The binder covers a mostly helical surface of a four helix bundle protein from Okeania sp. KiyG1, where exposed leucine, isoleucine and valine side chains lie beside charged ones. The binder is an antibody Fv. Its structures and binding effects here are all model predictions, not experimental findings.

Target sequence: MRESEYAESRADFVHQLRIAIKEANETQYWLELLHQADYINKKGFKSINQDCIEVIKILIAIIKSTTKNNY

Starting binder: VH: EVQLVQSGAELKKPGESLKISCKASGYSSPHFFLVWVRQMPGEGLEWMGSIYVANSIKRYSLSFEGRVTFSVDKSTTTAYLQWSSLKVSDSAIYYCARLRASDSLNIYFDPWGQGTLVTVSS VL: DIVMTQSPSSLSASVGDRVTITCRASQSISNYLNWYQQKPGKAPKVLIYAASSLQSGIPSRFSGSGSGSHFTLTISSLQPEDFATYYCQESYDPIQFTFGQGTKVEIK

H: and L: mark heavy and light chain residues, numbered sequentially along each chain, and residues without a prefix belong to the target. Each candidate makes one replacement in the running best, initially the starting binder, and is compared with it.

Q: What does H:I57T do in CDR-H2?

A: By the model, binding is about as likely as before. Isoleucine rests against Q16 and L17, while the smaller, more polar threonine only grazes them, suggesting that this contact contributes little. The running best stays.

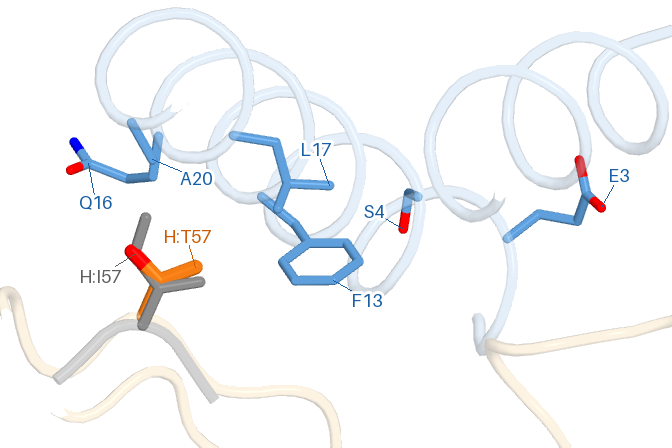
H:I57T near Q16 and L17, with the old side chain gray, the new one orange and target residues blue. Dashes in these pictures mark polar contacts in a single prediction; the text follows the consensus of the predictions, so the two can differ.

Q: What about H:I57F at the same position?

A: The predicted chance of binding again hardly moves. The ring keeps Q16 and L17 and adds F13, A20 and L59, and L:I95 also reaches F13. Covering more surface here brings no evident benefit, and isoleucine remains.

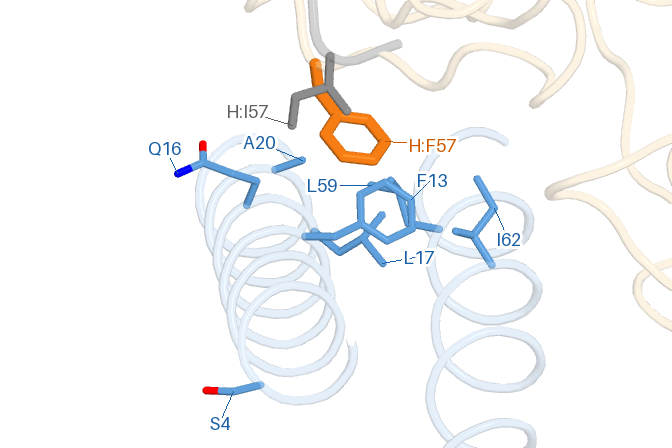
H:I57F with F13, Q16, L17, A20 and L59.

Q: How does H:S102T, in CDR-H3, fare?

A: The model finds this candidate more likely to bind, and it becomes the running best. Both serine and threonine merely brush K57, so direct contact does not explain the gain. H:L105 now meets A61, perhaps because the branched threonine adjusts the loop's shape.

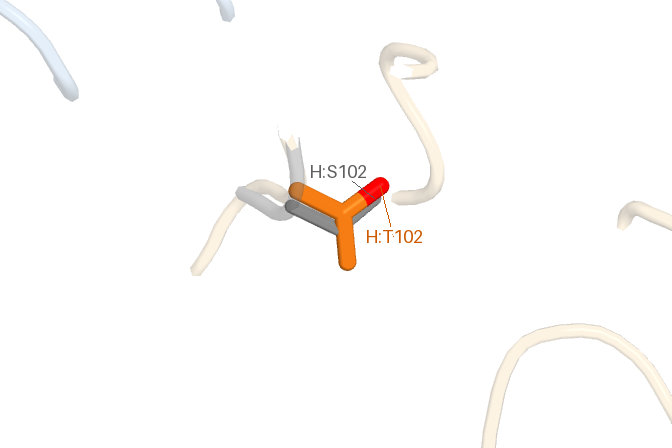
H:S102T, with no target residue close enough to be drawn.

Q: What follows from removing a hydroxyl in CDR-H2 with H:Y52F?

A: Binding becomes far less likely, by the model, so tyrosine stays. It lies against A20 and V55, whereas phenylalanine keeps V55 but trades A20 for L33. H:S29 loses a hydrogen bond to D51, H:H31 loses contact with D51, and H:F33 leaves I62. Such widespread changes suggest that tyrosine helps set the whole pose.

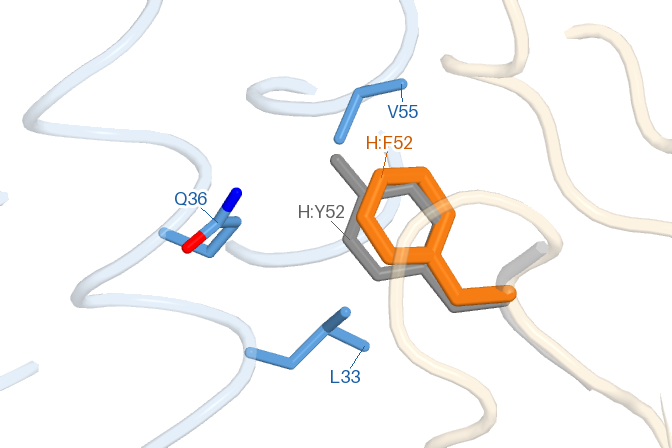
H:Y52F with L33, Q36 and V55, the old binder laid onto the new pose.

Q: What is the effect of H:H31F in CDR-H1?

A: This candidate is predicted to be more likely to bind and takes over as the running best. Phenylalanine retains histidine's contacts with T27, D51 and C52 and adds I48. A nonpolar side chain probably suits this partly hydrophobic patch. The gain comes although H:N55 loses a hydrogen bond to E23 and H:R59 leaves F13.

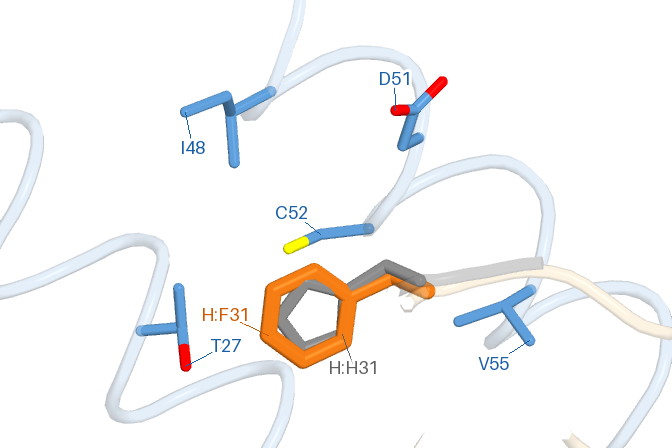
H:H31F with T27, I48, D51 and C52.

Q: How does H:F33I compare, in the same loop?

A: The model sees little difference, and phenylalanine is retained. Its ring spans V55, I58, L59 and I62, while isoleucine covers only V55 and I58. H:Y52 picks up L59 and H:R59 regains F13, which may offset that shrinkage and the loss of CDR-H3 contacts with K57, A61 and K64.

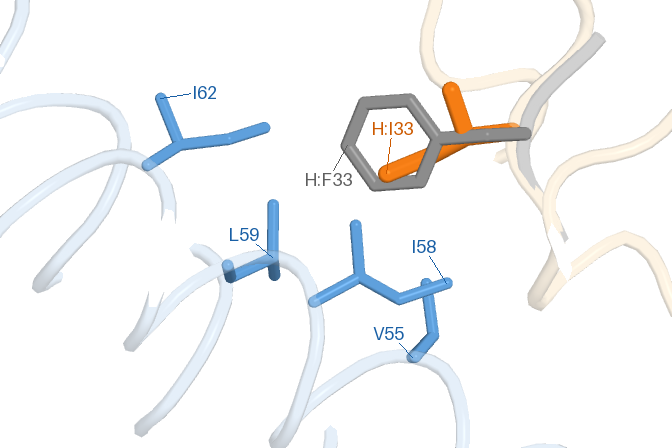
H:F33I with V55, I58, L59 and I62.

Q: What happens with H:R98A at the base of CDR-H3?

A: The predicted likelihood of binding falls sharply. Arginine forms salt bridges with D51 and E54, and with alanine the model cannot place the binder reliably. Pairing a positive charge with these acids appears to anchor the complex, so arginine stays.

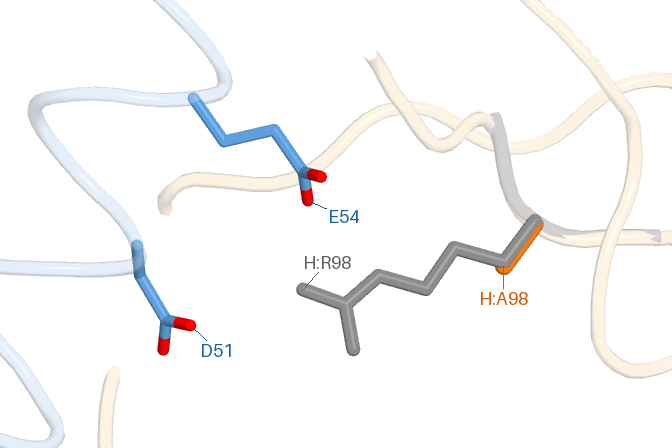
H:R98A near D51 and E54, the variant laid onto the earlier design's pose.

Q: What comes of H:I107R, further along CDR-H3?

A: By the model, the candidate is far less likely to bind and is set aside. Isoleucine sits against I58, while the arginine variant has no dependable docked position. A long, charged side chain is probably hard to accommodate on this nonpolar surface.

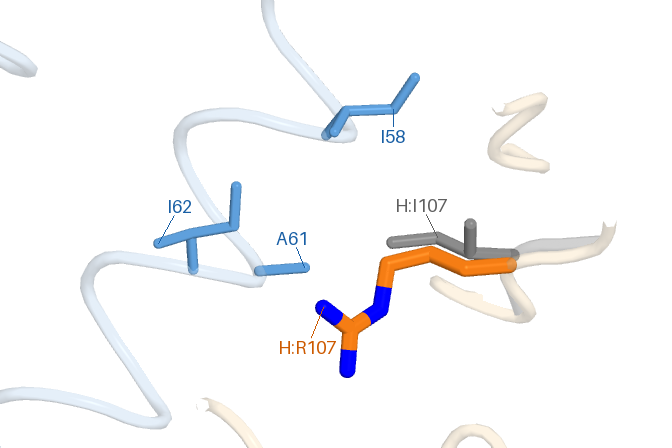
H:I107R near I58, A61 and I62, the variant laid onto the earlier design's pose.

Q: Back in CDR-H1, what does H:F33A do?

A: It makes binding much less likely in the model, and phenylalanine stays. The ring that covered V55, I58, L59 and I62 is gone, and the binder's placement becomes uncertain. Since isoleucine was tolerated, the position seems to need hydrophobic bulk, though not necessarily a ring.

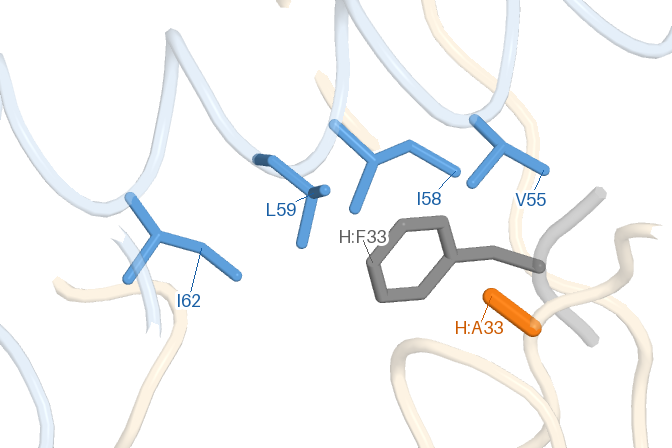
H:F33A with V55, I58, L59 and I62.

Q: And H:F31L?

A: The modelled chance of binding is roughly unchanged, so the running best keeps phenylalanine. Leucine holds on to D51 but gives up T27, I48 and C52. H:S29 leaves I48 and H:L105 leaves K64, while H:R59 returns to F13. The contacts do not explain the tie, which hints that nonpolar character matters more here than the ring's reach.

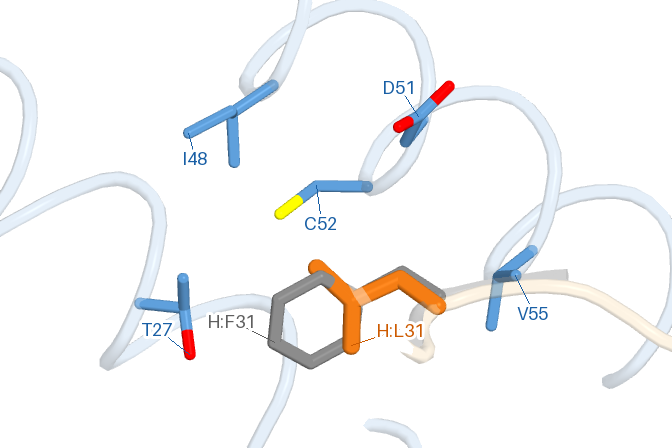
H:F31L with T27, I48, D51 and C52.

Q: How does CDR-H3 respond to H:A101D?

A: The model rates binding far less likely, and the replacement is dropped. Alanine nestles against K57 and I58 while its backbone hydrogen bonds to E54. With aspartate, no trustworthy arrangement emerges. The larger, negative side chain may crowd the site and repel E54, despite the lysine nearby.

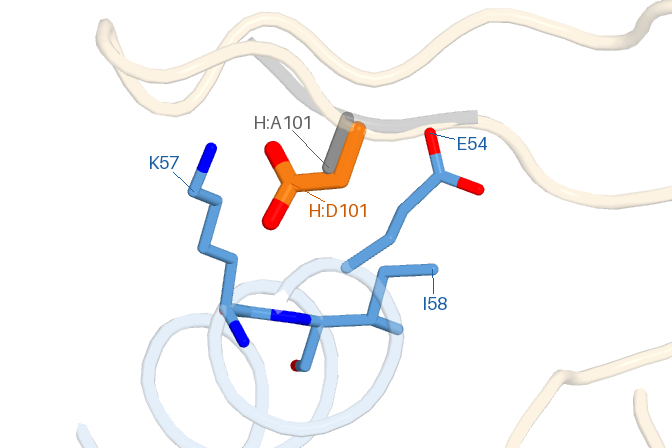
H:A101D near E54, K57 and I58, the variant laid onto the earlier design's pose.

Q: Where does H:S29H, in CDR-H1, leave the design?

A: Less likely to bind, by the model, so serine remains. Histidine preserves serine's contact with I48 and hydrogen bond to D51, and also leans on D51. Meanwhile H:F31 loses that residue, suggesting that the larger side chain gets in its neighbour's way.

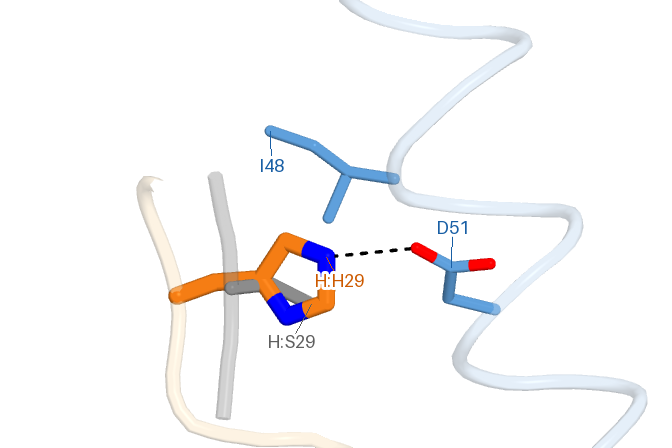
H:S29H with I48 and D51.

Q: What does L:P94A do in CDR-L3?

A: It makes binding more likely, according to the model, and gives a new running best. Proline touches A61, I62 and S65. Alanine keeps A61 and I62 and forms a backbone hydrogen bond to S65, as L:D93 loses its own bond to that residue and L:Y92 reaches K68. Removing proline's ring frees a backbone NH and loosens the loop, either of which could help.

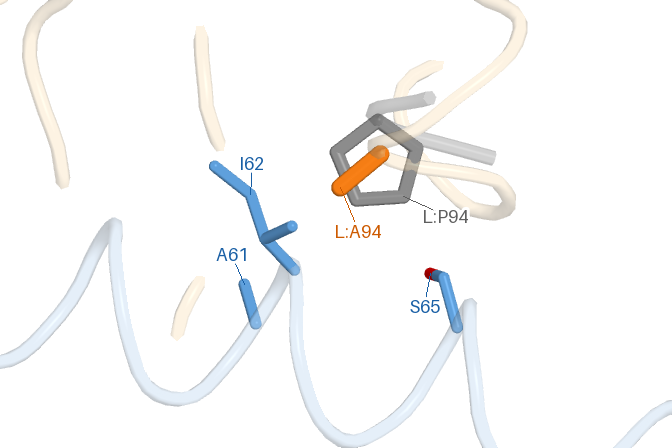
L:P94A with A61, I62 and S65.

Q: How does H:I107T fare in CDR-H3?

A: Binding is predicted to be far less likely, and isoleucine is kept. It now lies against both I58 and A61, whereas threonine makes no consistent contact with the target. H:A101 also loses K57, and L:Y92 loses K68. Together with the arginine result, this points to a need for a nonpolar side chain long enough to reach I58.

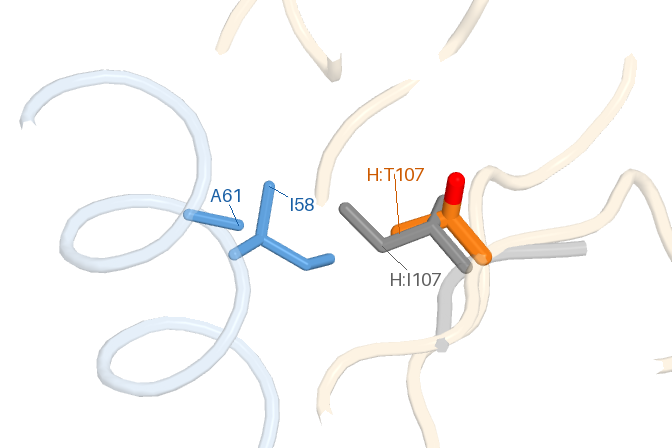
H:I107T with I58 and A61.

Q: What is the result of L:I95E in CDR-L3?

A: By the model this candidate is less likely to bind, and the running best stands. Isoleucine contacts I62 and S65. Glutamate instead forms a salt bridge with R10, hydrogen bonds to T66 and N69, and rests on T66. These polar contacts, which compete with water, apparently fail to repay the lost hydrophobic cover on I62.

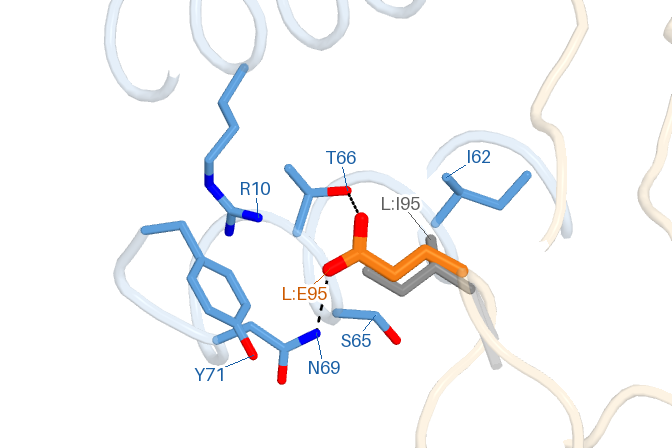
L:I95E with R10, I62, S65, T66 and N69.

Q: What about H:S28I in CDR-H1?

A: The model judges it more likely to bind, and it is carried forward. Serine only skims S47 and I48, while isoleucine settles against I48. Burying more of that nonpolar side chain plausibly explains the gain, even though L:Y92 loses K68.

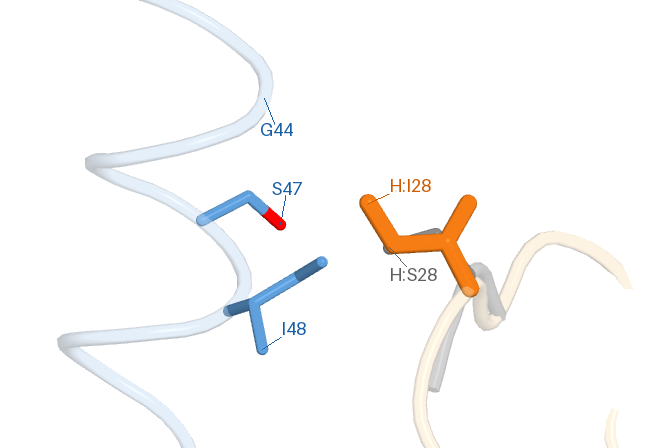
H:S28I with G44, S47 and I48.

Q: What does H:Y52W do in CDR-H2?

A: It leaves the design far less likely to bind, by the model, and is not kept. Tryptophan retains A20 and V55 and adds L59, but H:S29 loses its contact with I48 and H:I57 leaves Q16. As with phenylalanine, the effects spread, suggesting that tyrosine's particular shape and hydroxyl suit this site better than either alternative ring.

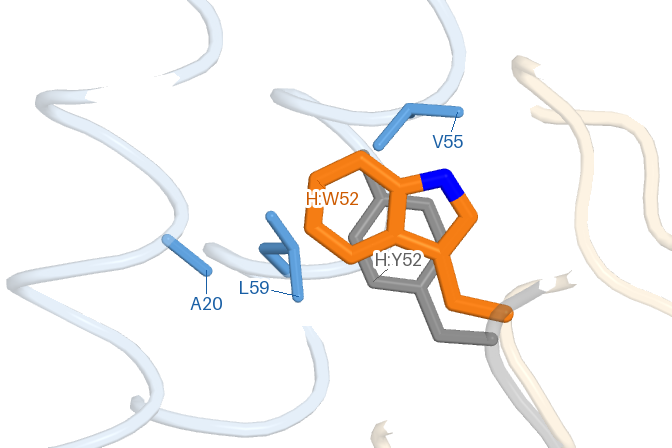
H:Y52W with A20, V55 and L59.

The overall best design carries H:S28I/H:H31F/H:S102T/L:P94A. By the model it is far more likely to bind than the starting binder, and its interface is predicted with confidence.

Final binder: VH: EVQLVQSGAELKKPGESLKISCKASGYISPFFFLVWVRQMPGEGLEWMGSIYVANSIKRYSLSFEGRVTFSVDKSTTTAYLQWSSLKVSDSAIYYCARLRATDSLNIYFDPWGQGTLVTVSS VL: DIVMTQSPSSLSASVGDRVTITCRASQSISNYLNWYQQKPGKAPKVLIYAASSLQSGIPSRFSGSGSGSHFTLTISSLQPEDFATYYCQESYDAIQFTFGQGTKVEIK

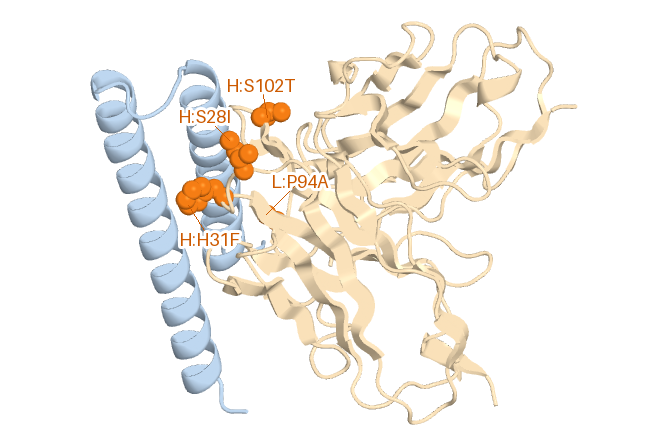
The whole final complex, with the target pale blue, the binder pale orange and side chains that differ from the start as orange spheres.

Against this target, the predictions favor hydrophobic cover along V55, I58, L59, A61 and I62, supplied by a bulky nonpolar residue at H:33 and isoleucines at H:107 and L:95, with tyrosine at H:52 over A20 and V55. They favor arginine at H:98 facing D51 and E54, and the small alanine at H:101 beside E54. Near I48 they prefer isoleucine at H:28, serine at H:29 and phenylalanine or leucine at H:31. Alanine at L:94 allows a backbone bond to S65, threonine at H:102 seems to help indirectly, and H:57 tolerates varied side chains.

They argue against cutting H:33 or H:98 back to alanine, swapping the ring at H:52, enlarging H:29 to histidine, and putting polar or charged groups at H:107 or acidic ones at H:101 or L:95. Extra contacts alone do not make a design more likely to bind in the model.